# Substitutions in an antibody Fv against a bacterial DUF4177 protein

The target is a bacterial DUF4177 domain-containing protein: MKWEYCTLEWLWNSSQIKINYPSGNEKLSQGSYNEIVNTLNELGAEGWESVNCVSGGNWLFWTLKRGF

The starting Fv, with VH and VL each numbered sequentially, is: VH: QVQLVQSGAEVKKPGSSVKVSCKASGGTLKDSPISWVRQAPGQGLEWMGWIFPVFRMTNYAQKFQGRVIITADESSNTAYMELNSLKSEDTAVYYCAKHTVYPGGDGGSGGVSIETIWGQGTMVTVSS VL: DIVLTQTPLSLPVSLGDQASISCRSSQSLLYWLGDNLLHWYLQKPGQSPKLLIYKASNRASGVPDRFSGSGSGTDFTLKISRVEAEDLGVYFCSQAVSRDGETFGAGTKLELK

Backbone model:
Amino acid sequence: MKWEYCTLEWLWNSSQIKINYPSGNEKLSQGSYNEIVNTLNELGAEGWESVNCVSGGNWLFWTLKRGF
Amino acid sequence: QVQLVQSGAEVKKPGSSVKVSCKASGGTLKDSPISWVRQAPGQGLEWMGWIFPVFRMTNYAQKFQGRVIITADESSNTAYMELNSLKSEDTAVYYCAKHTVYPGGDGGSGGVSIETIWGQGTMVTVSS
Amino acid sequence: DIVLTQTPLSLPVSLGDQASISCRSSQSLLYWLGDNLLHWYLQKPGQSPKLLIYKASNRASGVPDRFSGSGSGTDFTLKISRVEAEDLGVYFCSQAVSRDGETFGAGTKLELK
Repeated sequence: MKWEYCTLEWLWNSSQIKINYPSGNEKLSQGSYNEIVNTLNELGAEGWESVNCVSGGNWLFWTLKRGF
Repeated sequence: QVQLVQSGAEVKKPGSSVKVSCKASGGTLKDSPISWVRQAPGQGLEWMGWIFPVFRMTNYAQKFQGRVIITADESSNTAYMELNSLKSEDTAVYYCAKHTVYPGGDGGSGGVSIETIWGQGTMVTVSS
Repeated sequence: DIVLTQTPLSLPVSLGDQASISCRSSQSLLYWLGDNLLHWYLQKPGQSPKLLIYKASNRASGVPDRFSGSGSGTDFTLKISRVEAEDLGVYFCSQAVSRDGETFGAGTKLELK
């Protein structure tokens, strides 16, 4: 099984959202809890599964994987 | 609009613990971070940590790591902050704050606005 | 961690004056999307803090337009075009960039001469 990874970062105190794709592309957006859930569901529809979520004082950071 | 109501003032001895409650009305606590911030008399604001109940995640300021426990009870819509091993320098007003972000801020589609709702504060006095 | 230095610490004014408060950060607060992750709060006497300005320049809901924020990177300013009695209190800046959490400036007390 081969895996590729992306990351999802949310600076919840400032509503900034960033996805880092394995291609090196970034997607930047803004949002609250609902937008994060929508983003996770969109990544899920593309085959991404959350591996872990860690926190800092002002952010949440997901690592996601999918098979290829 | 969400309101946050905190438990009453407490007087504690050094070495003891305090647990302050923060009850929300007019909305839920579970879908945003709930932060705890304290203010010693005549001093500025000091962030202690937060809980994000729906994700079941916490984060604590390094200064309070090992002494602070932040929890939430979703059924009672209440967050709690417990500070252990109290010292005189822990005398402060303790605030809870709810951080939320709403769509439709300035800047058109995808813009957001930020709101921070604070509780009224709980005075904790630590003296021998 | 990130240190915020506010000046002045005390700002005596007459009602109707302009007021200007500075907040300087030890590190840049400019982040992705071009946003500066600095917030301003007002704490009136005997009250809890209240958000005034978020991301350097955006007024929070219900904040009058006599309040404006500006600046980028490390230097930020809060201005009040015409001070009213309800504006008296302590103004704090805060940063939302540090992974170790929010830090706050020491505050600027806006008070009557």

All structures and binding effects described here come from computation, not from measurement.

## 1. VL Y31M

The VL Y31M substitution leaves predicted affinity about the same. Tyrosine rests against target L11, whereas methionine meets target W59, and the backbone hydrogen bond from VL A96 to target N58 disappears. One hydrophobic contact seems to stand in for another. The starting design remains the reference, the best design so far and the parent of the next mutant.

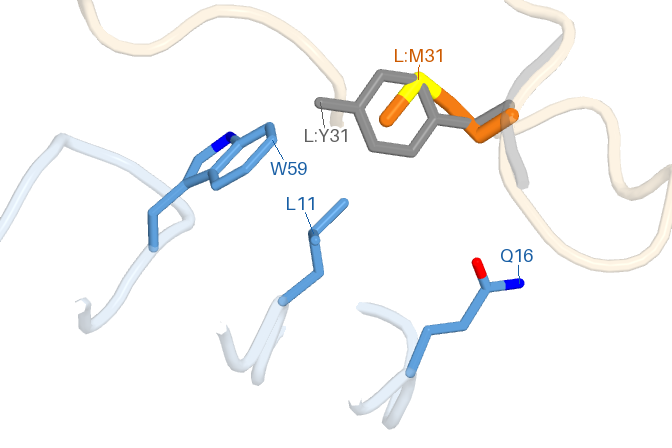
VL Y31M with target L11, Q16 and W59, showing the old side chain in gray, the new one in orange and target residues in blue. The close-ups each come from a single predicted structure, whose polar contacts are dashed; the text counts only contacts that most of the models share.

## 2. VH G110R

With VH G110R in place, the binder is expected to bind about as well as before. This CDR-H3 glycine only grazes target Q30, and arginine finds no lasting partner. A charge with nothing to pair with probably adds little, and glycine stays.

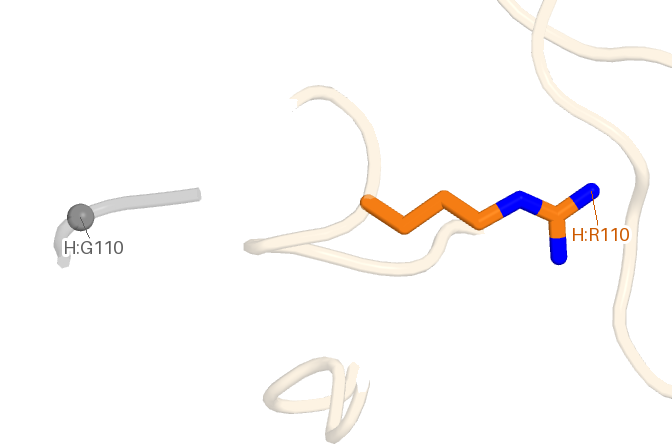
VH G110R, with the old binder overlaid on the new pose and no target residue close enough to draw.

## 3. VL W32V

With VL W32V, modelled affinity stays roughly where it was. The CDR-L1 tryptophan spreads across target E9, L11, Q16, K18 and L28, and its backbone hydrogen-bonds to Q16. Valine keeps only the L28 contact, but neighboring VL Y31 now reaches target Q16 and hydrogen-bonds to E9, which may offset the loss. The reference is unchanged.

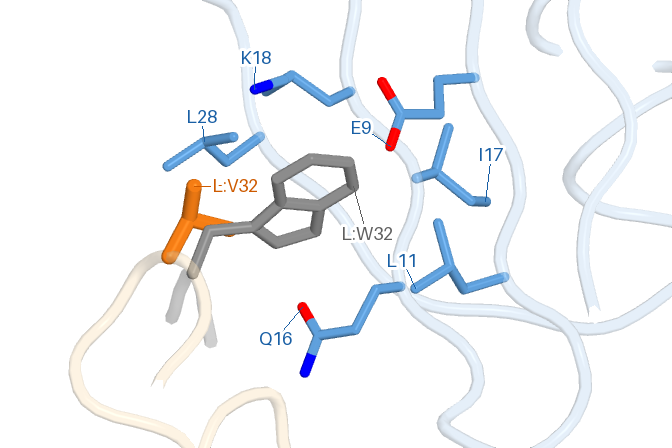
VL W32V with target E9, L11, Q16, K18 and L28.

## 4. VL W32S

Against the reference, VL W32S is predicted to make a better binder. Like valine, serine touches target L28 and lets VL Y31 engage E9 and Q16. It also hydrogen-bonds to target K18, while VL H39 gains a bond to the backbone of target N13. A small hydroxyl side chain appears to suit this partly charged strand surface better than a bulky ring. This mutant becomes the reference.

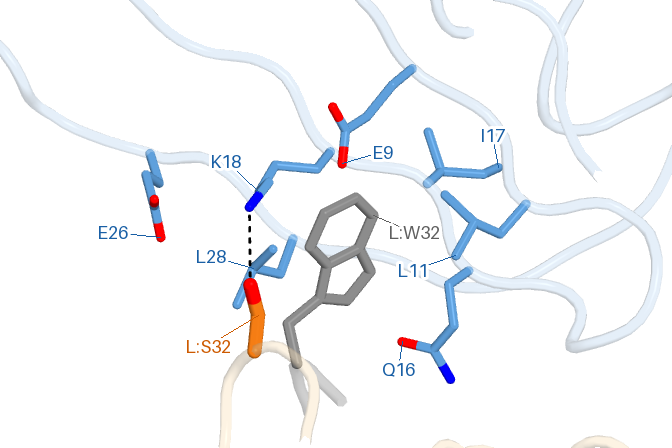
VL W32S with target E9, Q16, K18, E26 and L28.

## 5. VH S32L

The VH S32L substitution lowers predicted affinity. The CDR-H1 serine has no consistent partner, and leucine reaches target W10 and W12. However, VH H99 loses target W12, and VH M57 and T58 lose their hold on target S55. The added bulk may unsettle more than it contributes, so serine stays.

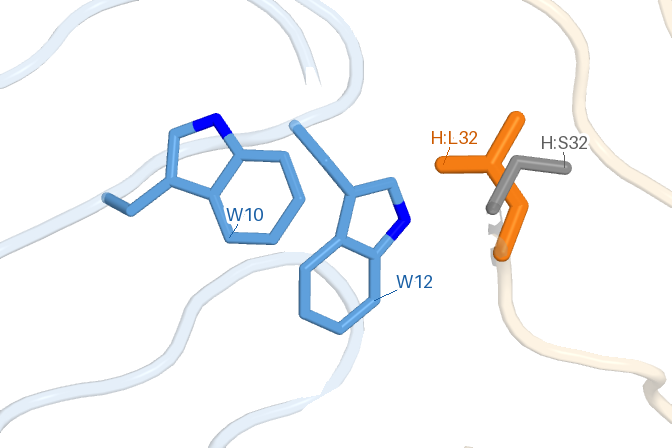
VH S32L with target W10 and W12.

## 6. VL Y31K

With VL Y31K in place, the binder is expected to bind less well. Tyrosine hydrogen-bonds to target E9 and lies against L11 and Q16, while lysine forms a salt bridge with E9 and touches W59. The pose shifts, and VH W47 and W50 lose their contact and hydrogen bond with target G57. The charge pair apparently cannot repay that rearrangement, and the mutant is set aside.

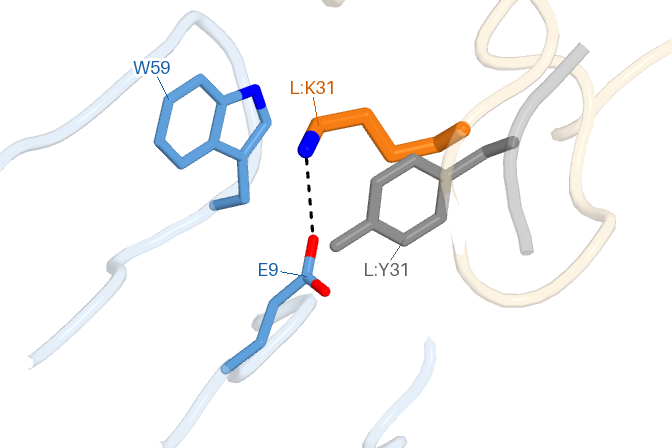
VL Y31K with target E9 and W59, the old binder overlaid on the new pose.

## 7. VL A96S

With VL A96S, computed affinity falls. The CDR-L3 alanine sits against target N13, whereas serine only brushes L11, N13, S14 and N58. The hydrogen bonds from VL S32 to target K18 and from VL H39 to the target N13 backbone also vanish. An unpaired hydroxyl probably fits poorly here, and alanine is retained.

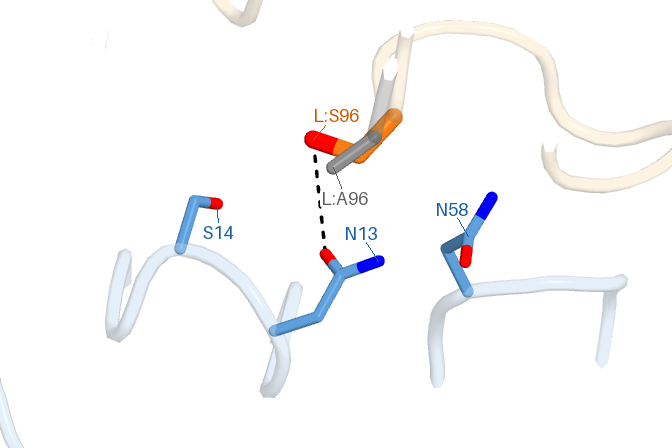
VL A96S with target N13, S14 and N58.

## 8. VL L37D

Compared with the reference, VL L37D is predicted to give a poorer binder. The CDR-L1 leucine covers target S14 and Q16, and aspartate leaves them to hydrogen-bond with target N58. Contacts reshuffle in the other chain too, with VH W47 losing target G57 and VH F52 trading target Y33 for W12. Leucine's nonpolar cover seems worth more than the new bond, so it stays.

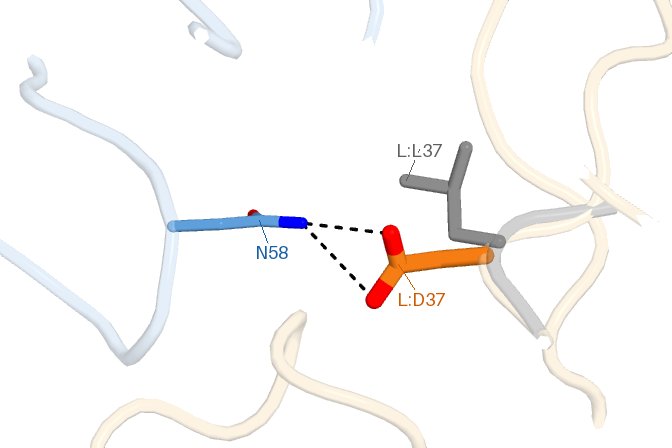
VL L37D with target N58, the old binder overlaid on the new pose.

## 9. VH F55Y

The VH F55Y substitution greatly increases predicted affinity. The CDR-H2 phenylalanine nestles among target Y33, L60 and W62. Tyrosine still contacts Y33 and W62, exchanges L60 for C53, and adds hydrogen bonds to Y33 and W62. Nearby, VH D31 gains a backbone-to-backbone bond with target Y33, and VH P33 reaches target W10.

The target's tyrosine and tryptophan offer polar groups as well as flat faces, which likely explains why a ring bearing a hydroxyl fits so well. This mutant is the new reference.

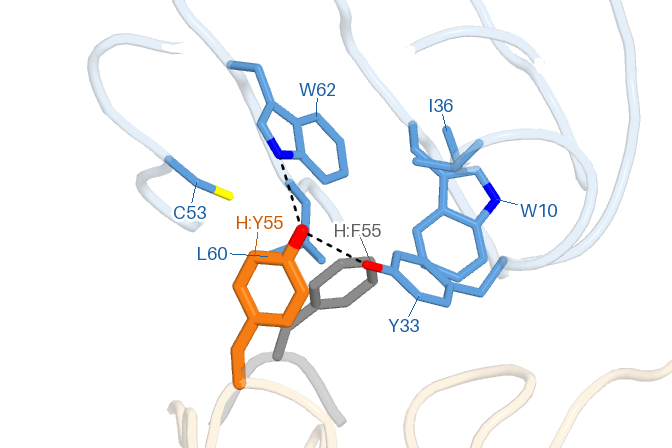
VH F55Y with target Y33, C53, L60 and W62.

## 10. VH F52Y

With VH F52Y in place, the binder is expected to bind far more weakly. Both rings contact target W10, Y33 and L60, but this hydroxyl finds no hydrogen-bond partner on the target. Meanwhile, VH Y55 loses its bond to target Y33 and its packing against C53 and W62. The same chemical change can thus go opposite ways within one loop, here probably by disturbing a valuable neighbor. Phenylalanine stays.

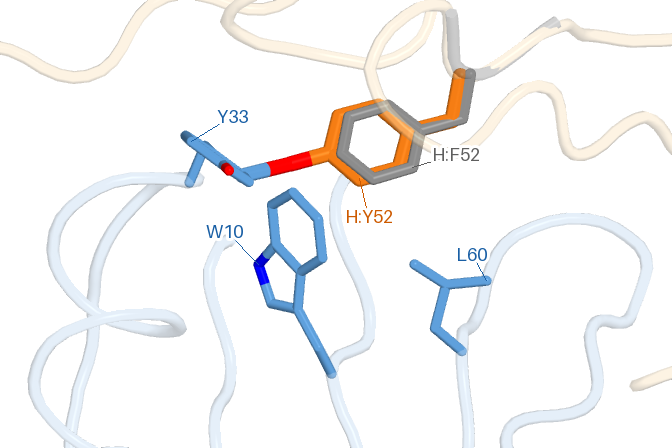
VH F52Y with target W10, Y33 and L60.

## 11. VH P33D

With VH P33D, modelled affinity drops sharply. Proline touches both target W10 and W12, while aspartate contacts and hydrogen-bonds to W12 but gives up W10. The backbone bond between VH D31 and target Y33 also breaks. Proline may help both by shaping CDR-H1 and by offering the tryptophans a nonpolar surface, and it is kept.

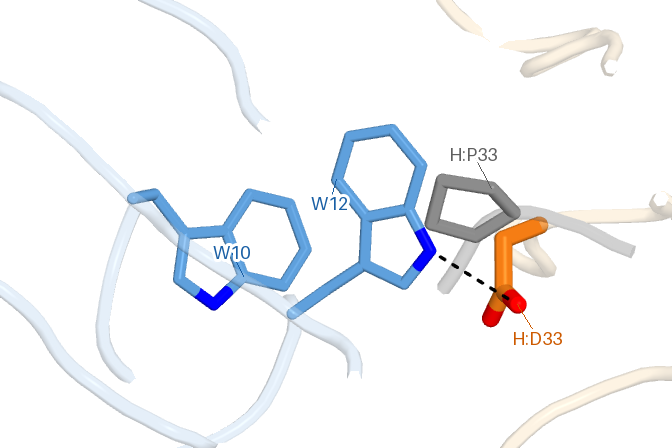
VH P33D with target W10 and W12.

## 12. VL Y31T

Against the reference, VL Y31T is predicted to make a much poorer binder. Threonine loses tyrosine's hydrogen bond to target E9 and its contact with L11, and only skims Q16. Across the interface, VH D31 loses its bond to target Y33. Reach seems to matter here, although the poor lysine result shows that length alone is not enough. Methionine was tolerated, but in a design where tyrosine had yet to engage E9. The reference keeps tyrosine.

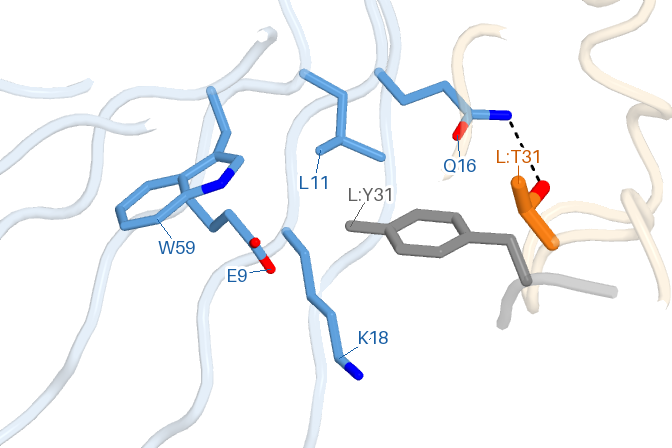
VL Y31T with target E9, L11 and Q16.

## 13. VH H99N

The VH H99N substitution makes little difference to predicted affinity. The CDR-H3 histidine contacts and hydrogen-bonds to target N13. Asparagine does the same and adds bonds to the backbone of target W12 and N13, without evident benefit. Either polar side chain seems able to serve this loop, and histidine stays.

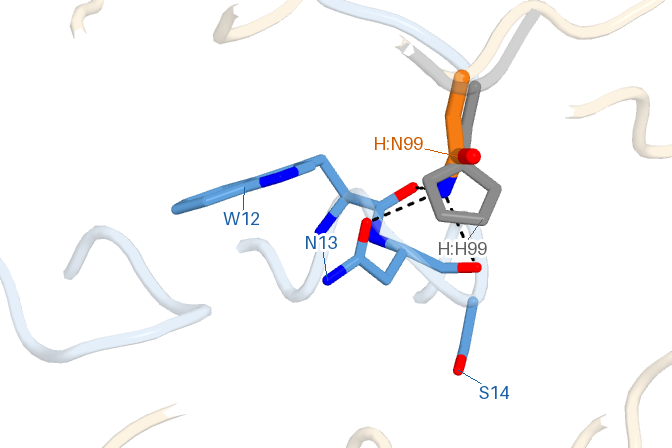
VH H99N with target W12, N13 and S14.

## 14. VL S32T

With VL S32T in place, the binder is expected to bind less tightly. In the current reference, serine hydrogen-bonds to target K18 and E26 and touches L28. Threonine keeps K18 and L28 but loses E26. Since valine also fell short of serine, a branched side chain may be awkward here, even with a hydroxyl. Serine is retained.

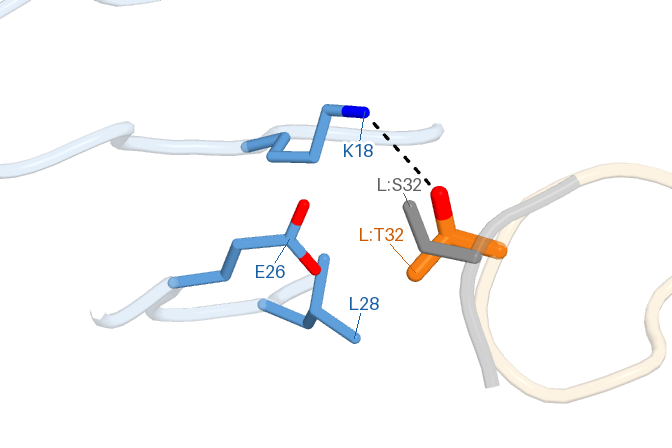
VL S32T with target K18, E26 and L28.

## 15. VL S98M

With VL S98M, computed affinity holds about level. The CDR-L3 serine sits at the fringe of target G57, N58 and W59. Methionine leans on W59 and hydrogen-bonds to N58 through its backbone, while VL L37 loses target Q16. The gains and the loss may cancel, and the reference stands.

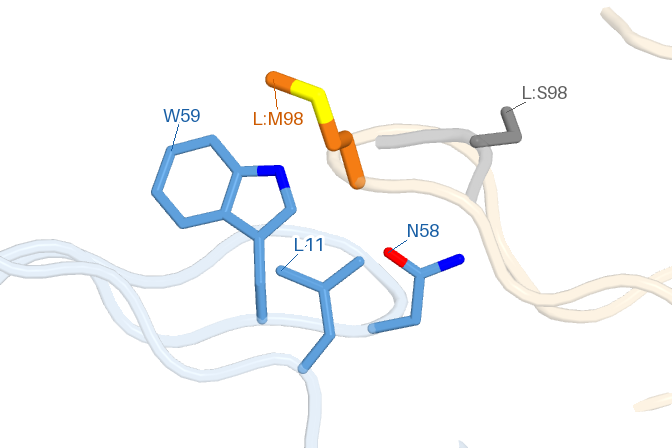
VL S98M with target L11, N58 and W59, the old binder overlaid on the new pose.

## 16. VL R99D

Compared with the reference, VL R99D is predicted to yield a better binder. Arginine contributes through a backbone-to-backbone hydrogen bond with target G57. Aspartate preserves it and adds both packing and a hydrogen bond with target W59, while the VL G101 backbone gains a bond to target N58. A short carboxylate can accept a bond from tryptophan's ring NH, which plausibly helps seat CDR-L3. This mutant becomes the reference.

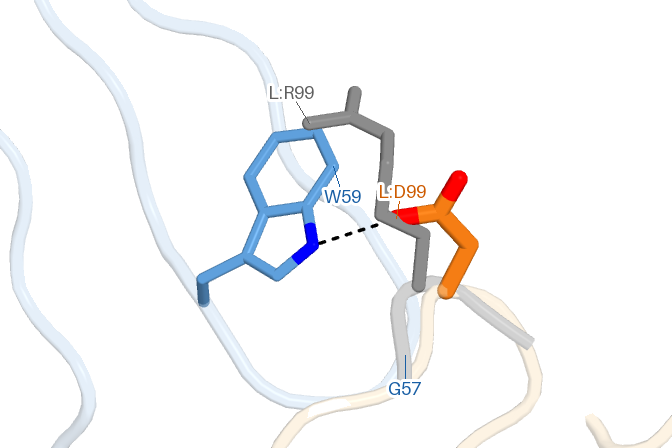
VL R99D with target G57 and W59.

## 17. VL S98I

The VL S98I substitution greatly decreases predicted affinity. In the reference, the serine backbone hydrogen-bonds to target N58. With isoleucine, the complex cannot be modelled reliably, so no contacts explain the result. Methionine was tolerated before VL R99D, which makes branching or the changed neighbor a possible cause rather than size alone. Serine stays.

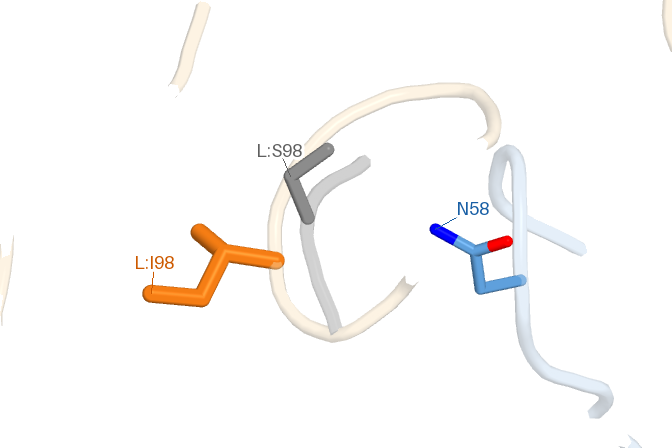
VL S98I with target N58, the mutant overlaid on the earlier design's pose.

## The resulting design

The best design overall carries VL W32S, VH F55Y and VL R99D. It is predicted to bind far better than the starting Fv, with a confidently modelled interface.

Its sequence is: VH: QVQLVQSGAEVKKPGSSVKVSCKASGGTLKDSPISWVRQAPGQGLEWMGWIFPVYRMTNYAQKFQGRVIITADESSNTAYMELNSLKSEDTAVYYCAKHTVYPGGDGGSGGVSIETIWGQGTMVTVSS VL: DIVLTQTPLSLPVSLGDQASISCRSSQSLLYSLGDNLLHWYLQKPGQSPKLLIYKASNRASGVPDRFSGSGSGTDFTLKISRVEAEDLGVYFCSQAVSDDGETFGAGTKLELK

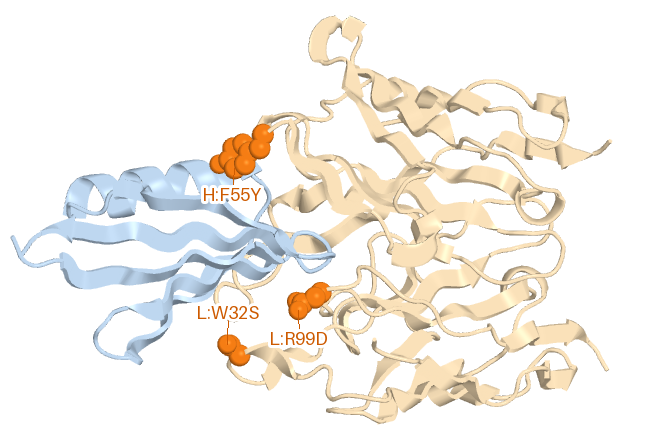
The whole final complex, with the target in pale blue, the binder in pale orange and the side chains that differ from the start as orange spheres.

## What this target wants

The predictions favor rings against the target's aromatic surface of W10, W12, Y33 and W62. VH 55 does best with a tyrosine that can hydrogen-bond to target Y33, supported by phenylalanine at VH 52 and proline at VH 33. VH W50, never varied, spans target W12, S55 and G57.

Along the target strands bearing E9, Q16 and K18, the models prefer a long aromatic side chain at VL 31, a small unbranched hydroxyl at VL 32 and leucine at VL 37. Target N13 is well served by alanine at VL 96 and by histidine or asparagine at VH 99. At target G57 to W59, the favored arrangement combines CDR-L3 backbone hydrogen bonds with aspartate at VL 99.

The predictions argue against unpaired hydroxyls at VH 52 and VL 96, charges at VH 33, VL 31 and VL 37, leucine's bulk at VH 32, threonine at VL 31 or 32, and isoleucine at VL 98. New contacts tend to pay off in these models only when the neighboring residues keep their most useful ones.